An arginine, set on a helix beside a valine and an isoleucine, is the most distinctive residue at this site on the DUF3572 domain-containing protein from Minwuia sp. The surrounding surface mixes hydrophobic side chains with several acidic ones. The binder is a helical minibinder of 80 residues. All structures and binding effects described here come from computation rather than measurement.

Target sequence: MRDERPTIMALNAVQHIAADEHLLSAFVQQAGVTPAEVRDRIMEPEFQAGVMDFIMGDEQLALDFCAAFGHPPESLKAVRRALPGAGTEYY

Starting binder: GEASPEEVRAFRRGFITGLKNQKRAAIERGGEFDPEVLEEVVSEKIRRLREAKTFEELIEVAKDYIDTLAELREAHRRAQ

Folding the sequences together gives this model.
């Protein structure tokens, strides 16, 4: 039931990035992907994690995203923890 | 996994809200899209989102939107 909420937020984040050419350019450069890969890999959990890392890596970007989609800013960390590679390799 | 009806509704609502905000922001920034063409594309995507019944259908609209934005940027750049 709530299993798809991290996926939904990541898809909202892709939508946010794709709508601004500067954000899209920065993301594909950071992630080492092509613009076509964004479309094709949108449902891959590891790709989604990379999207959330990009959003969360800039405080203003994270706030802008949350405001645009009506997400509580405090929810970003919970979503990231639900996606692969959350930086807790010792658990 | 199959998304619950609640998850489908949440995705649709968020996507529509995002489209409206992004259209406004992109037109305000200017230079990236023809405003009238962007208005038509966003209206069409919203209609598809309201008609979609499954999570998979919503995802296809998202993929098409990404492709369409790339096409609109290229067309606008060439028209300059």
């Amino acid at each position: 039931m709530r299993d798809e909420r991290p996926t939904i937020m990541a898809l909202n984040a892709v939508q946010h990035i794709a709508a601004d050419e500067h954000l899209l350019s920065a993301f594909v450069q950071q992630a080492g992907v092509t613009p076509a890969e964004v479309r094709d890999r949108i449902m891959e959990p590891e790709f989604q994690a990379g999207v959330m890392d990009f959003i969360m890596g800039d405080e203003q970007l994270a706030l802008d995203f949350c405001a645009a989609f009506g997400h509580p800013p405090e929810s970003l960390k919970a979503v990231r923890r639900a996606l692969p590679g959350a930086g807790t390799e010792y658990y | 996994g199959e998304a619950s009806p609640e998850e489908v509704r949440a995705f649709r609502r968020g996507f529509i809200t995002g489209l409206k905000n992004q259209k406004r922001a992109a037109i305000e920034r200017g230079g990236e899209f023809d405003p009238e063409v962007l208005e038509e594309v966003v209206s069409e995507k919203i209609r598809r989102l309201r008609e979609a019944k499954t999570f998979e259908e919503l995802i296809e609209v998202a993929k098409d939107y990404i492709d369409t934005l790339a096409e609109l940027r290229e067309a606008h750049r060439r028209a300059q």

The binder's first and third helices face the target, with the third lying against that arginine, R39. Every substitution is made in the binder, and each variant is built on and compared with the current lead, initially the starting design.

## Variant 1: F11V and E32P

Binder F11, in the first helix, rests against target I8 and L11. Binder E32, in the following loop, hydrogen-bonds to the backbone of target E21, despite lying near the negative charges of that residue and D20. With these substitutions, predicted binding goes down sharply.

The smaller valine reaches only target I8, and proline makes no lasting contact. Binder R29 also loses its hydrogen bond to the backbone of target A19. Lost hydrophobic bulk and a disturbed loop are both plausible causes.

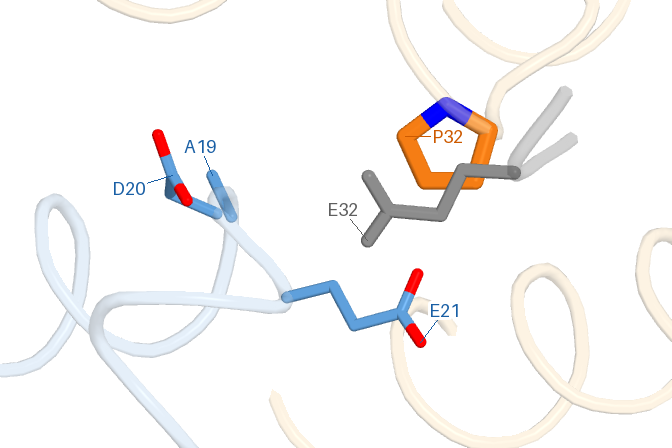
E32P beside target A19, D20 and E21, with the old side chain in gray, the new one in orange and target residues in blue. Only one of the repeated predictions is pictured each time, with dashes for its possible hydrogen bonds; the text follows the consensus of the predictions, so the two can differ.

## Variant 2: F11Y, N21L and Q22W

Along with F11, this variant changes two polar residues of the binder's first helix. N21 hydrogen-bonds to the backbone of target A68, and Q22 to target Q15. Following these substitutions, the binder is expected to bind far less tightly.

The model finds no reliable placement, so no new contacts can be read. Leucine cannot make asparagine's side-chain hydrogen bond, tryptophan needs much more room, and tyrosine brings a hydroxyl toward a hydrophobic patch. Any of these could contribute.

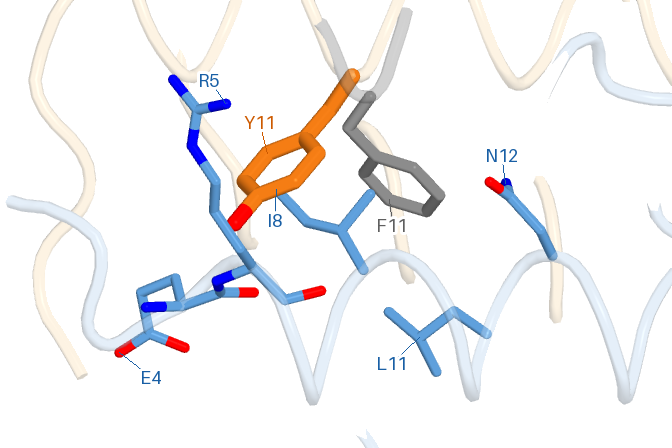
F11Y, with the variant laid onto the earlier design's pose, near target I8, L11 and N12.

## Variant 3: G1L, K63Q and L69F

The binder's terminal G1 only grazes target E4. In its third helix, K63 lies against target R39 and I42, and L69 against target A18 and A19. Per the model, binding moves steeply downward.

Leucine at the terminus reaches target M43, and glutamine hydrogen-bonds to the backbone of target R39, but the phenylalanine fails to engage. Its ring may be a poor fit over the alanines, though the accompanying changes prevent a firm attribution.

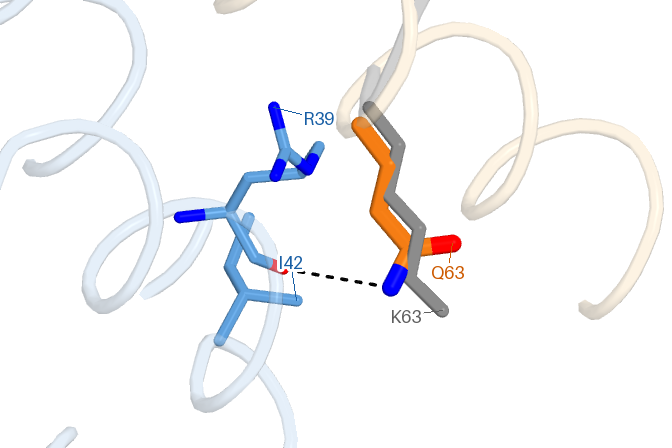
K63Q next to target R39 and I42.

## Variant 4: Q22N, K45M and K63L

Binder Q22 bonds to target Q15 and touches A19. Binder K45, in the second helix, is out of regular contact, while K63 places a positive charge beside target R39. Introduced together, the substitutions produce a predicted gain in binding, and this variant becomes the current lead.

The shorter N22 hydrogen-bonds to target H16 and still touches A19, while M45 stays clear of the interface. L63 keeps the contacts with target R39 and I42, and binder E60 gains a salt bridge to R39. Removing the lysine may relieve repulsion while preserving a hydrocarbon surface, but its share of the gain is unknown.

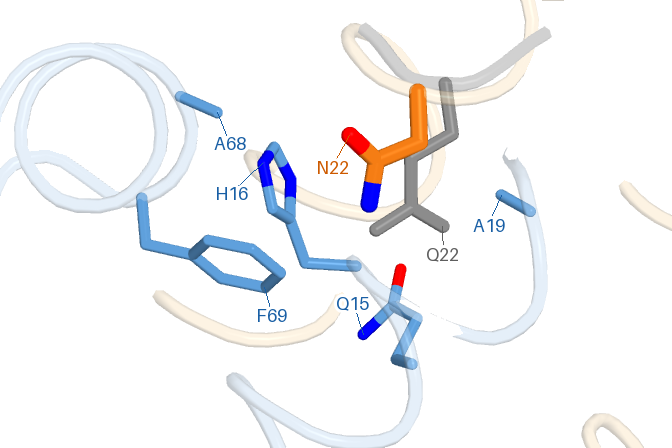
Q22N among target Q15, H16, A19, A68 and F69.

## Variant 5: A26V and E32M

Binder A26, in the first helix, just brushes target A19, and E32 holds the backbone of target E21. Against the current lead, the modelled binding of this variant is much weaker.

Both new side chains touch target A19, and methionine also covers D20 and E21. However, the hydrogen bond from position 32 disappears, as does the one from binder R29 to target A19. Extra hydrophobic contact seems a poor exchange for these polar anchors.

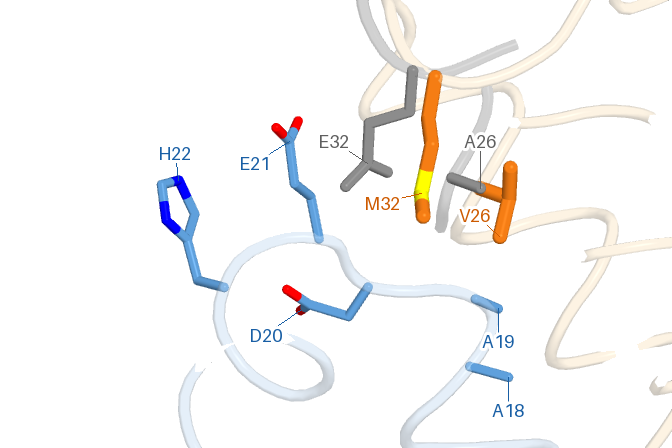
E32M and A26V near target A19, D20 and E21.

## Variant 6: E32K and L63D

Binder E32 sits near the target's acidic D20 and E21, and binder L63 lies against target R39 and I42. Each substitution supplies a charge opposite to its charged target neighbors. Predicted binding falls a long way.

No trustworthy pose emerges. Aspartate may be too short and polar to cover target I42, and lysine cannot accept a backbone hydrogen bond as glutamate can. Pairing opposite charges is not enough here.

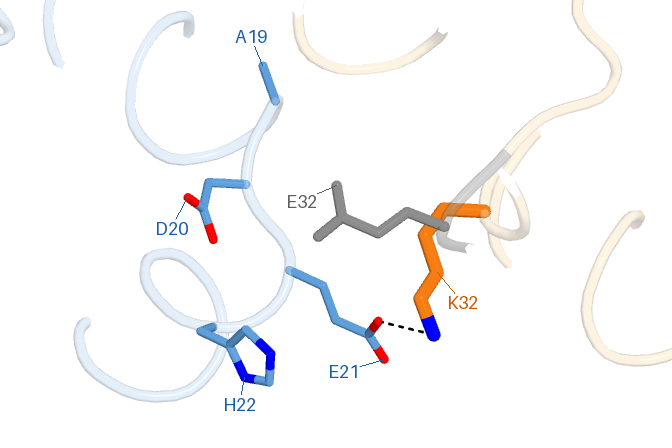
E32K near target A19, D20 and E21.

## Variant 7: F33L and F55L

The binder's loop residue F33 makes glancing contact with target A18 and A19. Its F55, in the third helix, covers target E4, T7 and I8. After these substitutions, the binder is expected to bind about as tightly as the current lead, which is retained.

L33 settles against target A19, while L55 keeps E4 and I8 but gives up T7. Neither aromatic ring appears essential when another sizeable hydrophobic group takes its place.

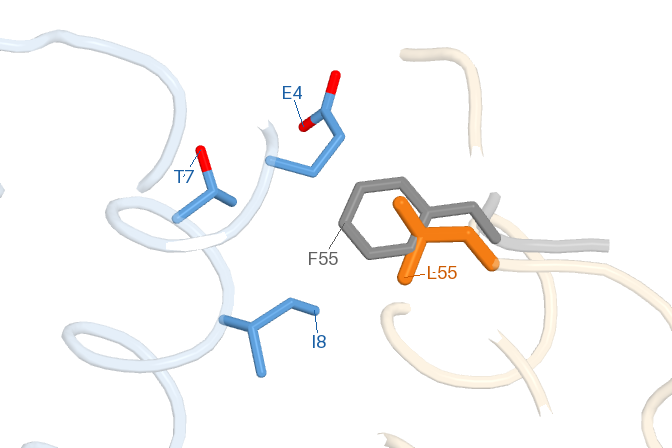
F55L against target E4, T7 and I8.

## Variant 8: G1S and R50E

In the current lead, the backbone of binder G1 hydrogen-bonds to target E4. Binder R50, in the second helix, has no persistent partner on the target. The model puts binding on an upward step, and both substitutions are carried forward.

S1 only skims target M1 and E4, and E50 remains away from the interface. The contacts do not explain the gain.

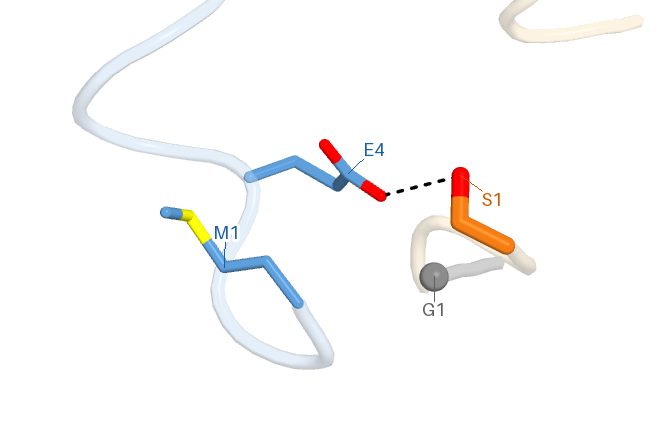
G1S near target M1 and E4.

## Variant 9: F33I, L63D and I66Y

Binder F33 lightly meets target A18 and A19. In the binder's third helix, L63 now spans target V38, R39 and I42, and I66 touches target V14. Introduced into the current lead, the substitutions produce a large predicted loss in binding.

Again the binder cannot be placed with confidence. Both variants containing L63D behave this way, which suggests that aspartate is unwelcome against the target's valine and isoleucine, although it is never tested alone.

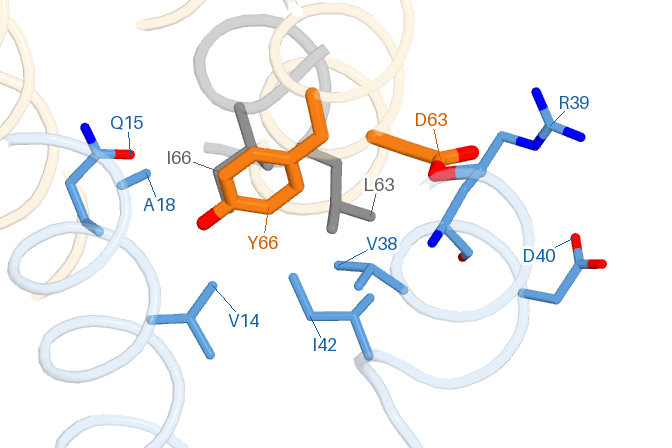
I66Y and L63D near target V14, A18, V38, R39 and I42.

## Variant 10: S1G and N22Q

These substitutions restore two starting residues. Binder S1 is at the fringe of target M1 and E4, and N22 hydrogen-bonds to target H16. Compared with the current lead, computed binding is weaker.

Glycine leaves the target, and glutamine touches target Q15 and A19 without bonding to H16. Binder F11 and F15 also lose contact with target L11 and Q15, respectively. Together with variant 4, this suggests that the shorter amide suits position 22, although the terminal change could also matter.

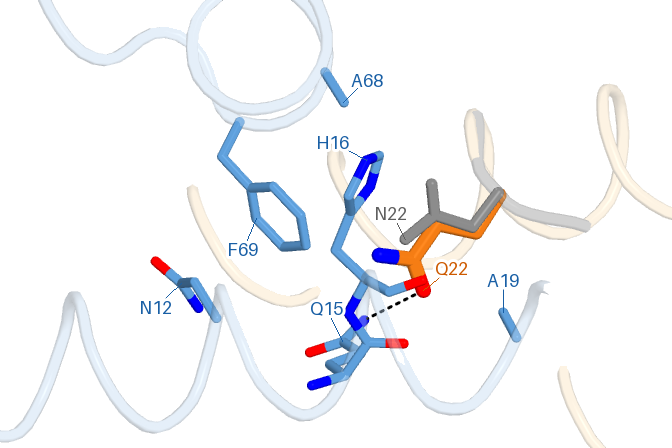
N22Q among target Q15, H16, A19, A68 and F69.

## Variant 11: E2G, R29H and F55D

Binder E2 makes slight contact with target E4. Binder R29, in the first helix, bonds to the backbone of target A19 and forms a salt bridge with D20, while F55 covers target E4, T7 and I8. With these changes, modelled binding drops markedly.

Neither glycine nor histidine holds onto the target, and D55 puts a negative charge near target E4. The variant thus gives up a polar anchor and a hydrophobic cover while adding likely repulsion.

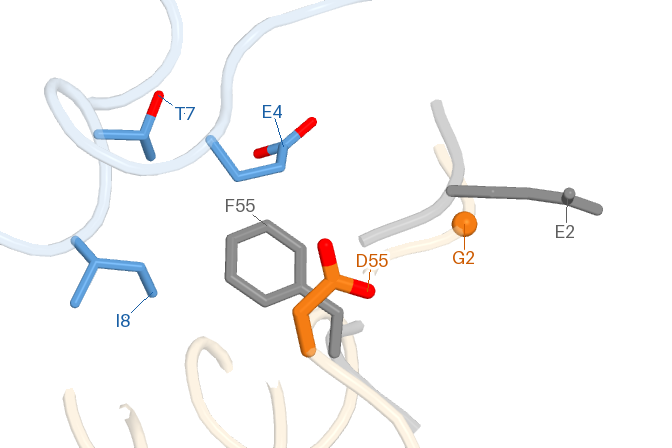
F55D beside target E4, T7 and I8.

## Variant 12: L63F and I66L

Binder L63 rests on target V38, R39 and I42, and binder I66 on target V14. Following the substitutions, the binder is predicted to hold the target about as tightly as before, so the current lead stands.

Phenylalanine retains target R39 and I42, and leucine retains V14. These positions seem to allow some variation in shape when the side chains stay hydrophobic.

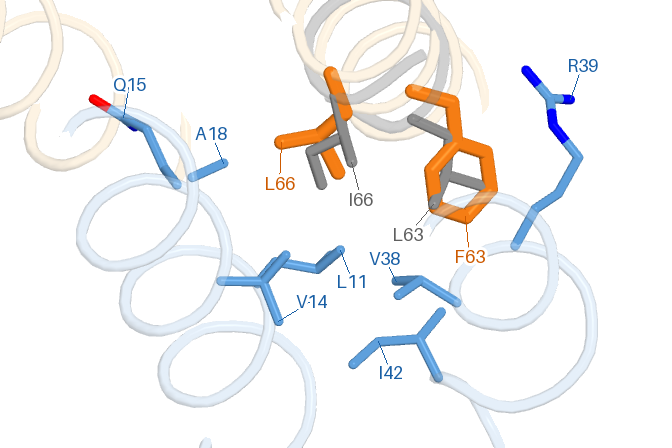
L63F and I66L near target V14, V38, R39 and I42.

## Variant 13: F15V and N21L

In the binder's first helix, F15 lies against target Q15, and N21 both touches target A68 and bonds to its backbone. Per the model, binding moves far below that of the current lead.

Valine scarcely reaches target N12 and Q15. Leucine still touches target A68 but loses the hydrogen bond, and binder L19 lets go of target Q15. N21L also appears in variant 2, consistent with a need for the amide, but the loss of the ring at position 15 may matter as much.

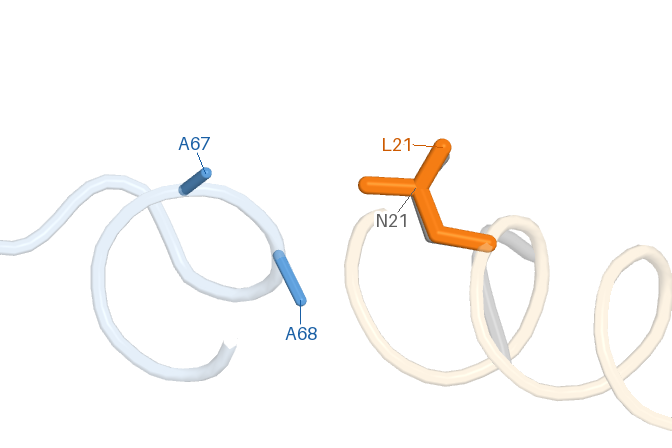
N21L next to target A67 and A68.

## Variant 14: R29H and E32R

Binder R29 grips target A19 and D20, and binder E32 bonds to the backbone of target E21. Made together, the substitutions produce a substantial loss in predicted binding.

R32 does form a salt bridge with target E21, but binder R73 loses its own bridge to that residue. Histidine again fails to engage, probably because it is shorter than arginine and mostly uncharged. The new ion pair seems only to displace an existing one, while the backbone bonds are lost.

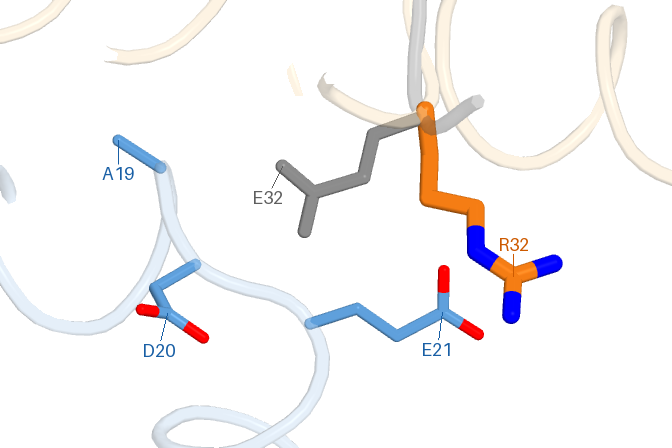
E32R near target A19, D20 and E21.

## Variant 15: N22Y and F55N

Binder N22 bonds to target H16 and touches A19, while binder F55 lies over target E4, T7 and I8. Set against the current lead, this variant is predicted to bind much more weakly.

Tyrosine leans on target A18 and A19 without the H16 bond. N55 hydrogen-bonds to target E4 and still touches I8, but offers little hydrophobic surface. Contacts of binder F11 and F15 also rearrange, suggesting that the first helix has shifted, perhaps to accommodate the tyrosine.

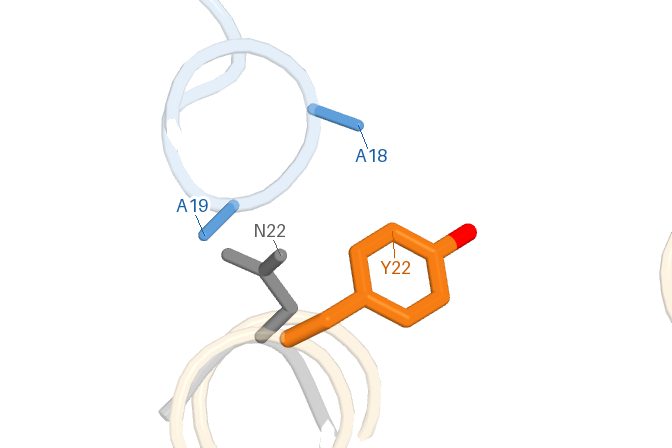
N22Y near target A18 and A19, with the old binder laid onto the new pose.

## Variant 16: E32R, F55Y and L69R

Binder E32 holds the backbone of target E21, F55 covers the patch around target I8, and L69 touches target A18. With these substitutions, computed binding goes down heavily.

Each new residue finds a polar partner on the target: R32 pairs with E21, Y55 bonds to E4, and R69 bonds to the backbone of A19. Yet binder R29 loses its salt bridge to target D20. The added arginines may crowd and repel R29, so that new bonds come at the expense of an established one.

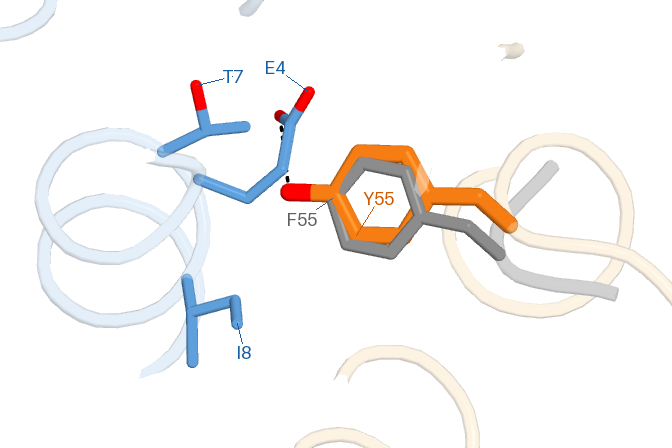
F55Y against target E4, T7 and I8.

## Variant 17: A3M and L19V

Binder A3, near the terminus, is only marginally in touch with target E4. Binder L19, in the first helix, contacts target Q15 and bonds to it through its own backbone. Following the substitutions, the binder is expected to bind about as tightly as the current lead, and neither is kept.

Methionine lies against target E4, and valine still touches Q15 but without the hydrogen bond. Binder L63 gains contact with target L11 as binder F11 loses it. These small exchanges appear to cancel.

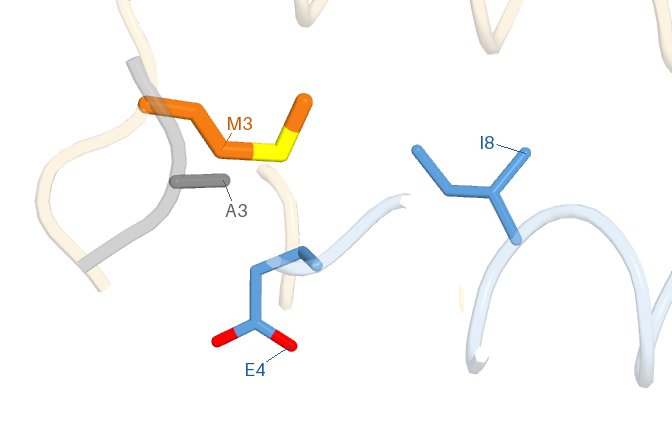
A3M near target E4 and I8.

## Variant 18: I59V and A62L

Both positions lie in the binder's third helix, where I59 contacts target L11 and A62 hardly reaches it. According to the model, binding moves upward, and the variant becomes the current lead.

L62 extends across target L11, Q15 and I42, while V59 touches M43. Binder F55 gains target L11 and binder I66 gains target A18, although binder L19 releases target Q15. Leucine probably fills space that alanine leaves empty, and the smaller valine may make room for it. Neither substitution is tested separately.

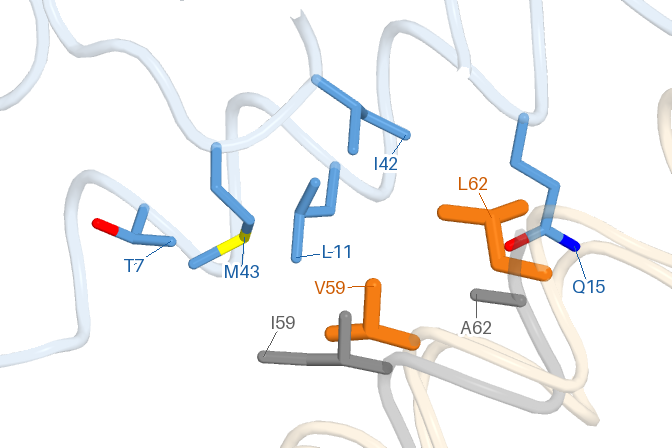
I59V and A62L among target T7, L11, Q15, I42 and M43.

## What the predictions favor

The best design overall is variant 18, which carries G1S, Q22N, K45M, R50E, I59V, A62L and K63L. Its interface is modelled with confidence, and its predicted binding is far better than that of the starting design.

Final binder: SEASPEEVRAFRRGFITGLKNNKRAAIERGGEFDPEVLEEVVSEMIRRLEEAKTFEELVEVLLDYIDTLAELREAHRRAQ

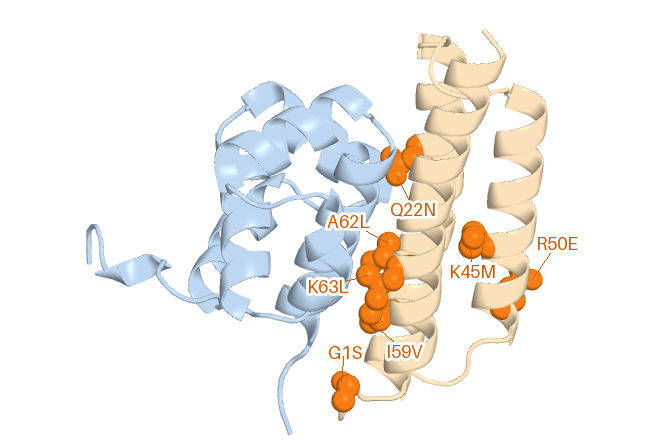
The whole final complex, with the target in pale blue, the binder in pale orange and side chains that differ from the start as orange spheres.

Because substitutions are always tested in groups, preferences at single positions remain inferences. The predictions favor a hydrophobic center over target I8, L11, I42 and M43, supplied by binder F11, F55, V59, L62 and L63, with F15 against target Q15 and I66 against target A18. Leucine appears tolerated at binder position 55, and phenylalanine at 63. Target R39 seems best met by a hydrophobic side chain at 63, with its charge paired by binder E60, D64 and D67.

At the edge, the predictions favor polar side chains that reach specific partners. Binder N21 bonds to the backbone of target A68, and N22 to target H16. Binder R29 holds target A19 and D20, R73 the backbone of target A18, and E32 the backbone of target E21. Every variant that replaces E32 fares much worse in the model, despite the like charges around that glutamate.

The changes to avoid, on this computed evidence, are polar or charged groups at binder positions 55 and 63, shrinking F11 or F15, large aromatics at 22, and trading the existing hydrogen bonds of N21, R29 or E32 for added bulk or a new charge pair.